# Design review: a nanobody against a Planctomycetia PC4 C-terminal domain-containing protein

Target sequence: MTDKKKPIDTVRLPGGMKATTWFNTSEKGKTFTTTTITRTFKGKDGFKDSTSFSHDELLKVAKIAEQAYDRITDIKASEADKSNDSSED

Starting nanobody: QVQLQESGGGLVQAGGSLRLSCVASGRELSGYAVVWFRQAPGKERKFVAAIWREYTDYAESVKGRFTISRDNAKNTVHLQMNSLKPEDTAVYYCHSYDDRREVDYWGKGTQVTVSS

A model of the two together, with the target as the first chain:
Amino acid sequence: MTDKKKPIDTVRLPGGMKATTWFNTSEKGKTFTTTTITRTFKGKDGFKDSTSFSHDELLKVAKIAEQAYDRITDIKASEADKSNDSSED
Amino acid sequence: QVQLQESGGGLVQAGGSLRLSCVASGRELSGYAVVWFRQAPGKERKFVAAIWREYTDYAESVKGRFTISRDNAKNTVHLQMNSLKPEDTAVYYCHSYDDRREVDYWGKGTQVTVSS
Repeated sequence: MTDKKKPIDTVRLPGGMKATTWFNTSEKGKTFTTTTITRTFKGKDGFKDSTSFSHDELLKVAKIAEQAYDRITDIKASEADKSNDSSED
Repeated sequence: QVQLQESGGGLVQAGGSLRLSCVASGRELSGYAVVWFRQAPGKERKFVAAIWREYTDYAESVKGRFTISRDNAKNTVHLQMNSLKPEDTAVYYCHSYDDRREVDYWGKGTQVTVSS
């Protein structure tokens, strides 16, 4: 358990679609978020995730991307408000 | 002025433990990512661990042995280093980036030496 990465946020839409946002750090020390958009489906050996989408799913991809963007924006703005101080004082 | 100061380094036998601290002045760290790096002699500075809010990230080489944590009341981030190996020998630096001012803040580093 202790070694598994915890996502910042997960947004879900019907049809097994989810957008999962992660905290990441580059080898040079830049921190950033990444978001994976996947669809969970039932395969032969149980549930699996896919990053391929049919034509009919593309508007759902757009919708979930917008929702993820808004939520991460709010999460980042909430932290900026708490830690906003002036180093010029 | 924002300043970061590391402490807690030293000499330790392989298998031992050390706890590093990074204390900030001039800004509260709670809203910013804080990143530990290390630099071995003759090597490039490499990522070790990062914390932002309750979210953490670790270099593969330290997963399960190192734990990053934060004490917001003391404006301090800690790196608990267990099961130390000679390969962990390096100067350890803490770092924070202020994206609003586009400024990097670096501590001066603390030496960790792990003998076999």

The site spanned the target's Lys5 to Ile8, a strand and turn from Phe23 to Thr31, and a helix from Ile75 to Ser83. The binder's CDR2 covered target Ile8 and Phe23, while CDR1 reached toward the helix. Residues are numbered sequentially along each chain, not by an antibody scheme.

All structures and binding outcomes here were computed, and none was measured. Each trial changed the template, meaning the best binder up to that point.

## Trial 1: serine in place of Glu28, arginine in place of Ser30

In CDR1, Glu28 grazed target Lys82 and Ser30 grazed target Glu79. Provided both changes were present, the binder's hold was predicted to tighten, and this became the template. Ser28 brushed target Asp85, while Arg30 sat near the like charge of target Lys82, so the contacts did not explain the gain.

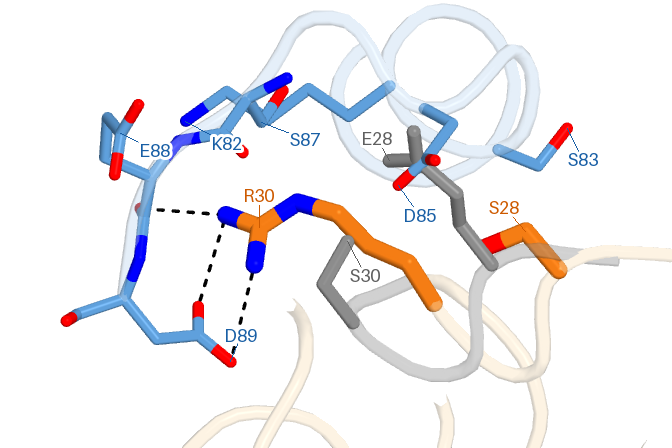
Arginine in place of Ser30 and serine in place of Glu28 near target Lys82 and Asp85, with old side chains gray, new ones orange and target residues blue. These views use one predicted model apiece and draw its polar contacts as dashes; the text counts only contacts that most of the models share.

## Trial 2: glutamate in place of Ser28, tryptophan in place of Tyr32, phenylalanine in place of Ala50, lysine in place of Arg53

Ala50 in CDR2 rested against target Phe23 and Thr25; the other three made only glancing contacts. Carrying these changes, the binder was predicted to attach far less firmly. No reliable pose emerged. A ring may not have fitted in alanine's space, though that change was never tested alone.

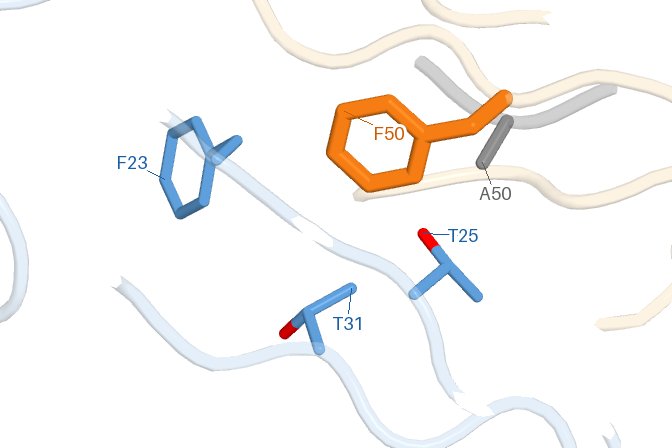
Phenylalanine in place of Ala50, with target Phe23, Thr25 and Thr31.

## Trial 3: glutamate in place of Arg30, methionine in place of Arg53, asparagine in place of Asp57, lysine in place of Val103

Arg30 lay near target Lys82, and Arg53 grazed target Ile75. Asp57 in CDR2 paired with target Lys5 and contacted Phe23 and Thr25, while Val103 in CDR3 had no lasting contact. Together, the changes were expected to strengthen the complex, and all were carried forward.

Glu30 formed a salt bridge with target Lys82, and Met53 leaned on target Glu79. Asn57 hydrogen-bonded to target Lys5, Thr25 and the Phe23 backbone, while Lys103 stayed clear. Replacing repulsion with attraction plausibly helped, but the credit was shared.

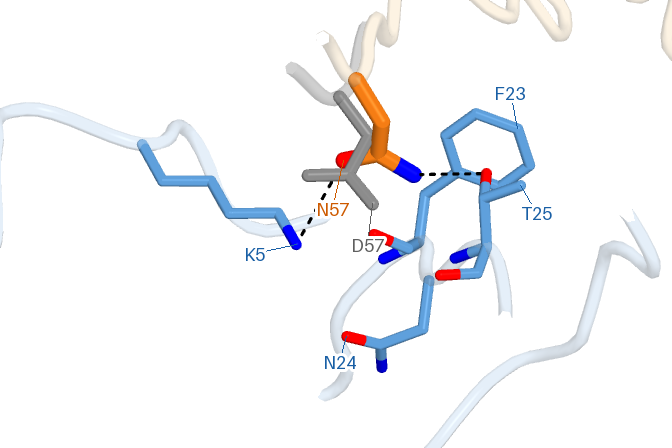
Asparagine in place of Asp57, with target Lys5, Phe23, Asn24 and Thr25.

## Trial 4: tyrosine in place of Ser28

Ser28 skimmed target Lys82, Ser83, Asp85 and Ser86. With tyrosine there, the predicted hold stayed about the same, and the template stood. The ring only brushed target Ser86, apparently finding little to bury against on this polar stretch.

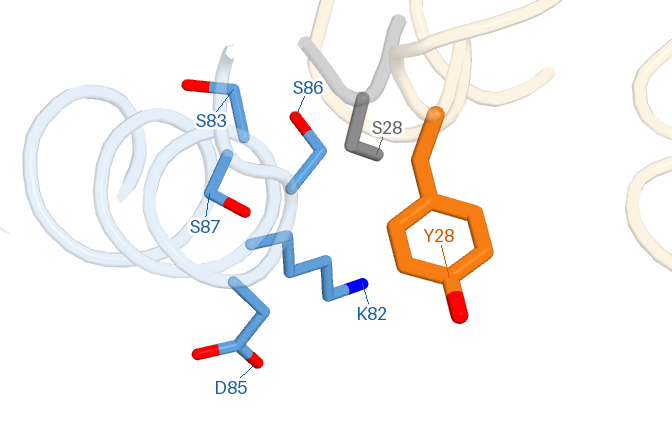
Tyrosine in place of Ser28, with target Lys82, Ser83, Asp85 and Ser86.

## Trial 5: tyrosine in place of Gly31, glutamine in place of Tyr32, glycine in place of Asn57, phenylalanine in place of Tyr97

Gly31 grazed target Glu79, Tyr32 lay against target Ser83, and Asn57 bonded to the target strand. Tyr97 in CDR3 made no stable contact. Carrying all four changes, the binder was predicted to attach much less firmly. Its placement became uncertain. Glycine could not supply asparagine's side-chain hydrogen bonds, one possible cause among several.

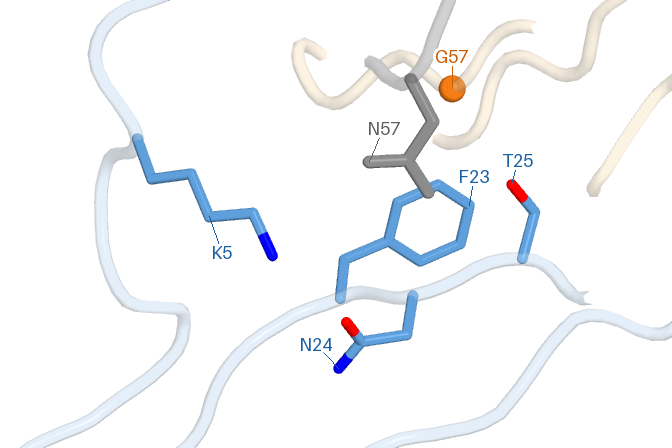
Glycine in place of Asn57, with target Lys5, Phe23, Asn24 and Thr25.

## Trial 6: phenylalanine in place of Arg100

Arg100 in CDR3 lightly touched target Ala80 and Asp81. The change was expected to weaken the complex and was dropped. Phenylalanine only grazed target Asn84, and losing a positive charge near the aspartate probably mattered.

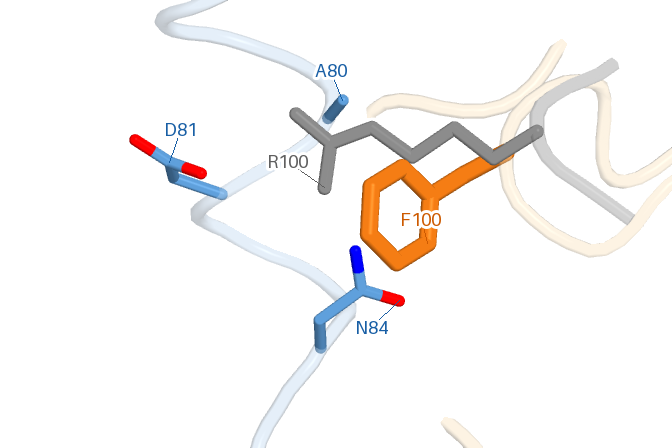
Phenylalanine in place of Arg100, with target Ala80, Asp81 and Asn84.

## Trial 7: tyrosine in place of Ala33

Ala33 in CDR1 sat against target Thr31. Provided tyrosine was present, the hold was predicted to loosen. The ring added contact with target Phe23, and binder Arg101 gained a salt bridge to target Asp85. These gains did not explain the decline; the extra bulk may have disturbed a close fit.

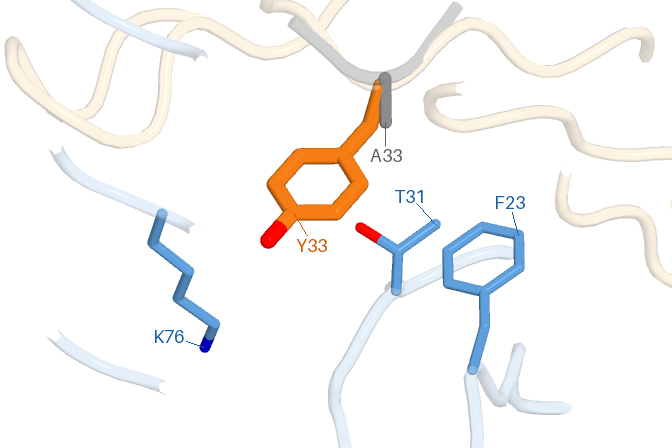
Tyrosine in place of Ala33, with target Phe23, Thr31 and Lys76.

## Trial 8: isoleucine in place of Leu29

Leu29 in CDR1 had no persistent target contact. Carrying isoleucine, the binder was predicted to attach more firmly, and this became the template. Ile29 only brushed target Ser83, but binder Ser28 gained a backbone hydrogen bond to that residue. Branching nearer the backbone may have repositioned the loop.

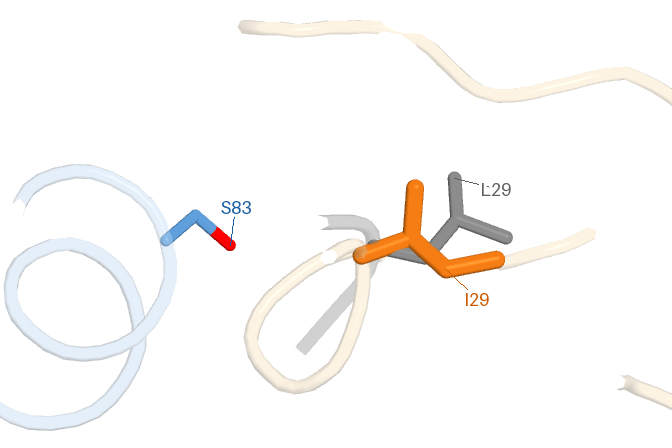
Isoleucine in place of Leu29, with target Ser83.

## Trial 9: glutamate in place of both Ala33 and Met53

Ala33 contacted target Thr31, and Met53 contacted target Glu79. The pair of changes was expected to weaken the complex greatly. No dependable pose was found. Glu53 may have repelled target Glu79, or Glu33 may have put a charge into a confined space.

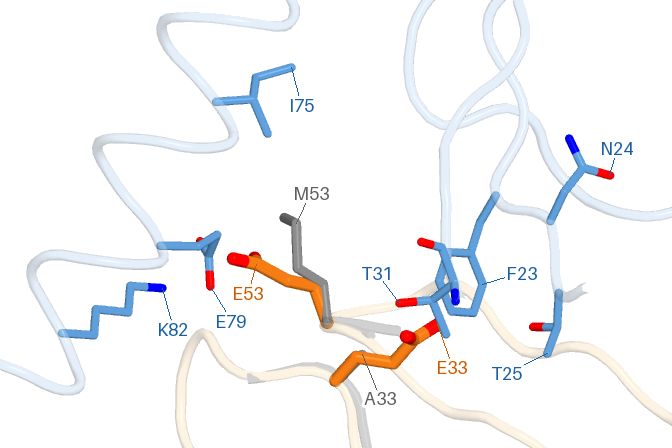
Glutamate in place of Ala33 and Met53, laid onto the template's pose, with target Thr31, Ile75 and Glu79.

## Trial 10: arginine in place of Glu30

Glu30 formed a salt bridge with target Lys82. With arginine restored, the hold was predicted to loosen. Arg30 paired with target Glu79 but again faced Lys82, and binder Ser28 lost its backbone bond to target Ser83. This single change suggested that complementing the lysine mattered more than reaching the glutamate.

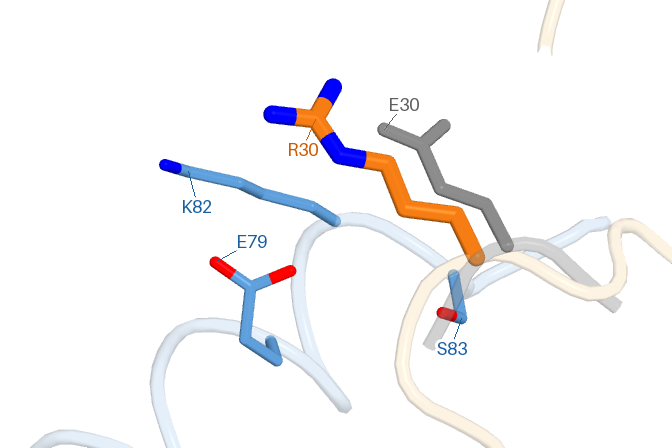
Arginine in place of Glu30, with target Glu79, Lys82 and Ser83.

## Trial 11: leucine in place of Ile29, proline in place of Thr56, aspartate in place of Asn57, arginine in place of Tyr97

Ile29 grazed target Ser83, and Thr56 in CDR2 grazed target Lys5 and Phe23. Asn57 bonded to target Phe23 and Thr25, while Tyr97 stood clear. Carrying these changes, the binder was predicted to attach about as firmly, so the template remained.

Asp57 kept the Thr25 bonds and traded the Phe23 backbone bond for a salt bridge with target Lys5. Binder Ser28 lost its bond to target Ser83. Gains and losses may have cancelled.

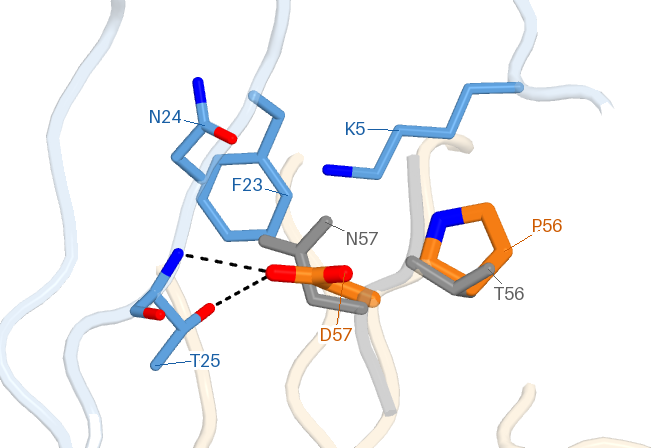
Aspartate in place of Asn57 and proline in place of Thr56, with target Lys5, Phe23 and Thr25.

## Trial 12: valine in place of Tyr55

Tyr55 in CDR2 covered target Lys6, Pro7, Ile8 and Phe23 and hydrogen-bonded to the Ile8 backbone. Valine was expected to weaken the complex. It reached only Ile8 and Phe23 and made no hydrogen bond, suggesting that a small hydrophobic group could not replace tyrosine's reach and polar tip.

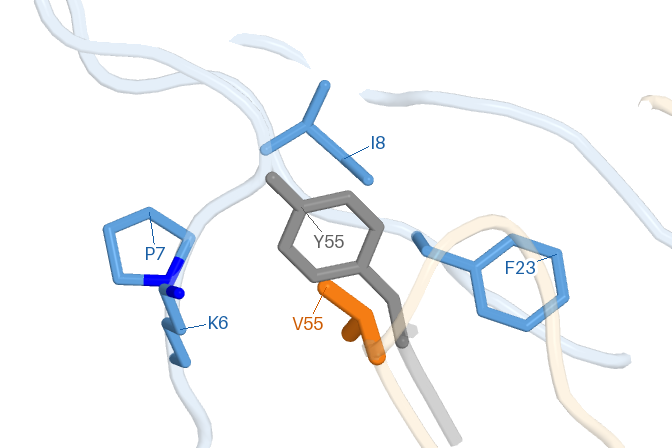
Valine in place of Tyr55, with target Lys6, Pro7, Ile8 and Phe23.

## Trial 13: arginine in place of Met53, proline in place of Thr56, aspartate in place of Asn57, lysine in place of Arg100

Met53 lay on target Glu79, while Thr56 and Asn57 faced the target strand. Arg100 by now rested on target Ala80 and paired with Asp81. Provided all four changes were present, the hold was predicted to loosen sharply.

Arg53 and Lys100 formed salt bridges with target Glu79 and Asp81 respectively, but contacts with target Ala80 and Lys76 were lost, and Asp57 did not pair with target Lys5. Trial 11 had tolerated Pro56 and Asp57, so suspicion fell on the other two changes or the combination.

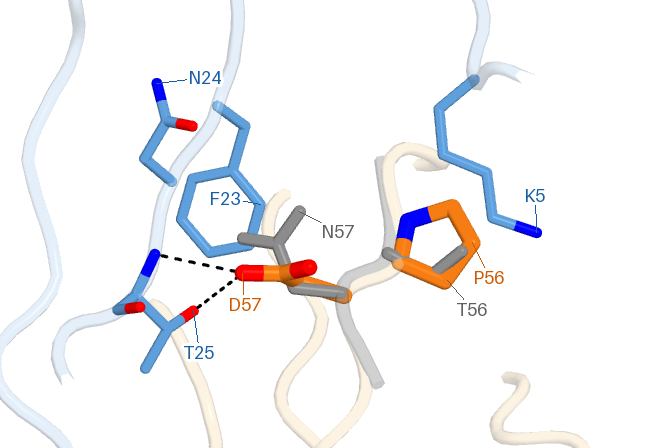
Aspartate in place of Asn57 and proline in place of Thr56, with target Lys5, Phe23, Asn24 and Thr25.

## Trial 14: glutamate in place of Ser28, aspartate in place of Asn57, asparagine in place of Asp99, lysine in place of Arg100

Ser28 made backbone hydrogen bonds with target Ser83 and Ser86. Asn57 bonded to the target strand and Arg100 paired with target Asp81, while Asp99 in CDR3 had no regular partner. Carrying these changes, the binder was predicted to attach far less firmly. It settled into no convincing pose. Glu28 and Lys100 had each appeared in an earlier steep decline, but neither was isolated.

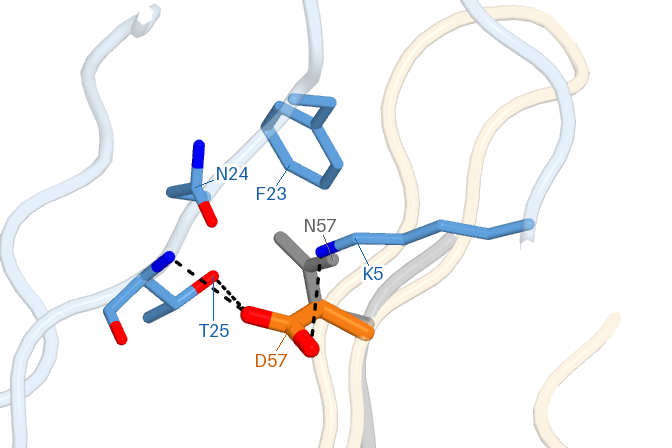
Aspartate in place of Asn57, with target Lys5, Phe23, Asn24 and Thr25.

## Trial 15: methionine in place of Tyr32

Tyr32 in CDR1 lay against target Ser83. Methionine was expected to strengthen the complex and entered the template. It merely grazed Ser83, so direct contacts did not account for the gain. A slimmer, flexible side chain may have let the loop settle better.

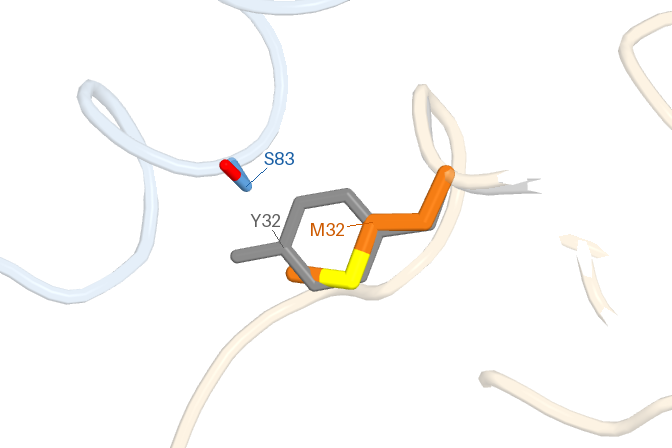
Methionine in place of Tyr32, with target Ser83.

## Trial 16: asparagine in place of Met53

Met53 now lay across target Ile75 and Glu79. With asparagine there, the hold was predicted to loosen. Asn53 hydrogen-bonded to Glu79 but no longer reached Ile75, suggesting that the nonpolar contact was worth more than the new bond.

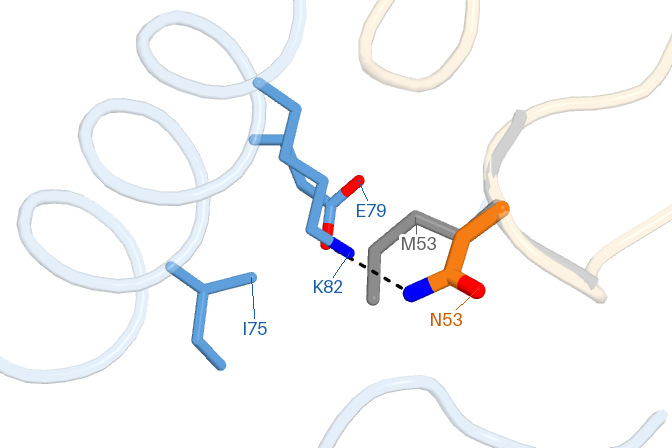
Asparagine in place of Met53, with target Ile75, Glu79 and Lys82.

## Trial 17: tyrosine in place of Asn57

Asn57 hydrogen-bonded to the target's Phe23 and Thr25 backbones and the Thr25 side chain. Carrying tyrosine, the binder was predicted to attach less firmly. The ring lay along target Lys5 and Phe23 to Thr25 but made none of those bonds, which the strand's exposed polar groups probably needed.

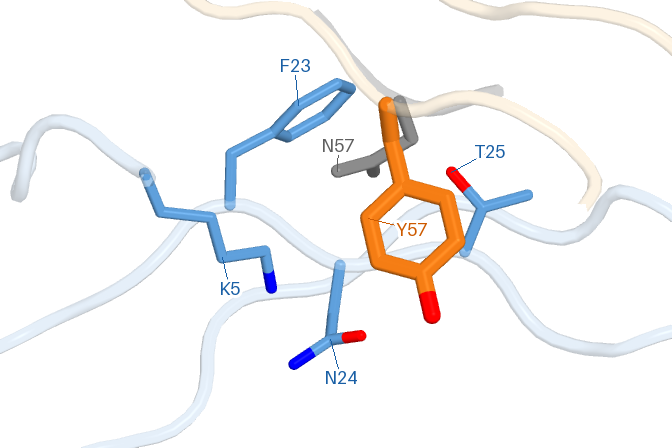
Tyrosine in place of Asn57, with target Lys5, Phe23, Asn24 and Thr25.

## Trial 18: phenylalanine in place of Val35, leucine in place of Ala50, aspartate in place of Tyr55, histidine in place of Arg101

Val35 in CDR1 skimmed target Gly29 and Thr31. Ala50 and Tyr55 both contacted target Phe23, and Arg101 in CDR3 hydrogen-bonded to target Asn84. The changes were expected to weaken the complex severely. The pose could not be established. Crowding near the strand and the loss of Tyr55 were both plausible causes.

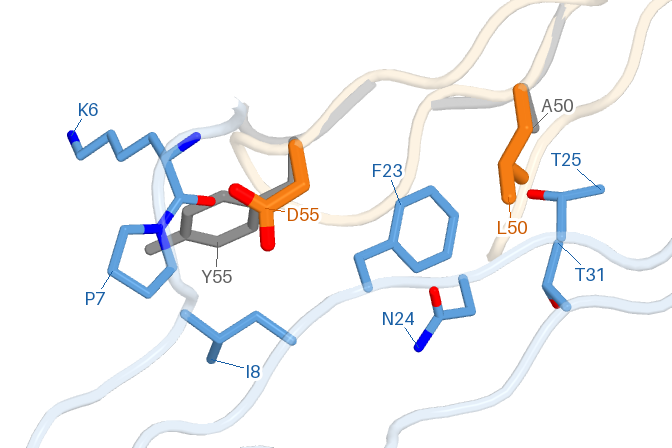
Aspartate in place of Tyr55 and leucine in place of Ala50, laid onto the template's pose, with target Ile8, Phe23 and Thr25.

## Trial 19: lysine in place of Arg27, isoleucine in place of Glu54, lysine in place of Tyr55, serine in place of Asn57

Arg27 in CDR1 grazed target Ser83. In CDR2, Glu54 paired with target Lys6, Tyr55 covered target Ile8, and Asn57 bonded to the target strand. Provided these changes were present, the hold was predicted to loosen greatly. No trustworthy pose remained. Removing an acid and adding a lysine near target Lys5 and Lys6 may have compounded the loss of tyrosine's ring.

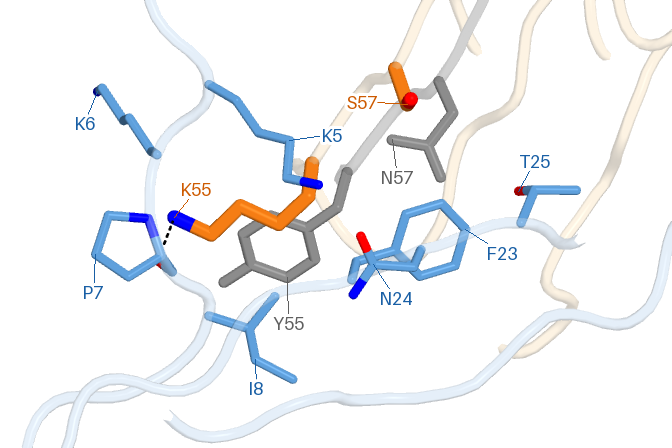
Lysine in place of Tyr55 and serine in place of Asn57, with target Lys5, Lys6, Ile8, Phe23 and Thr25.

## The resulting design

The best design came from trial 15 and carried Ser28, Ile29, Glu30, Met32, Met53, Asn57 and Lys103. It was predicted to bind far better than the starting nanobody, with moderate confidence in the modelled interface.

Final nanobody: QVQLQESGGGLVQAGGSLRLSCVASGRSIEGMAVVWFRQAPGKERKFVAAIWMEYTNYAESVKGRFTISRDNAKNTVHLQMNSLKPEDTAVYYCHSYDDRREKDYWGKGTQVTVSS

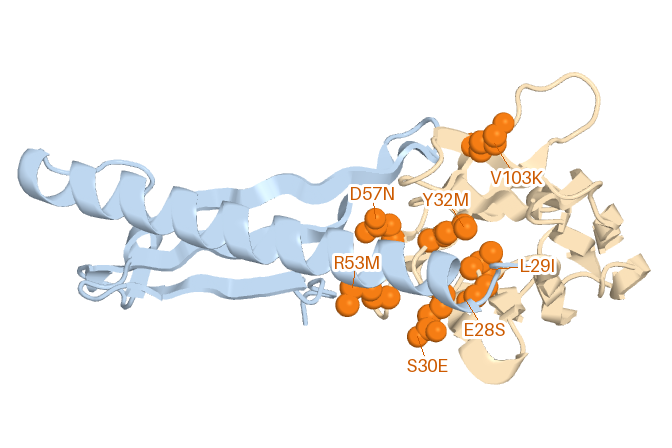
The final complex, with the target pale blue, the binder pale orange and the side chains that differ from the start as orange spheres.

## What this target wants from a binder

The predictions favored an interface centered on CDR2. Trp52, never varied, spanned target Ile8, Phe23 and the helix, while Tyr55 supplied a broad ring and a bond to the target's Ile8 backbone. Position 53 suited a long nonpolar side chain reaching target Ile75. Position 57 suited a small hydrogen-bonding group, asparagine or in some settings aspartate. Framework Phe37 and Phe47 covered the target's strand and turn.

Around this core, the models favored Glu30 opposite target Lys82 and Arg100 opposite target Asp81, and they retained Glu54 beside target Lys6. Ile29 and Met32 helped despite little direct contact, perhaps by shaping CDR1.

The predictions argued against enlarging Ala33 and, less conclusively, Ala50. They also disfavored shrinking Tyr55, placing a ring at position 57 or 100, and giving up Glu30 for a positive charge. An extra contact or salt bridge did not by itself mean better predicted binding.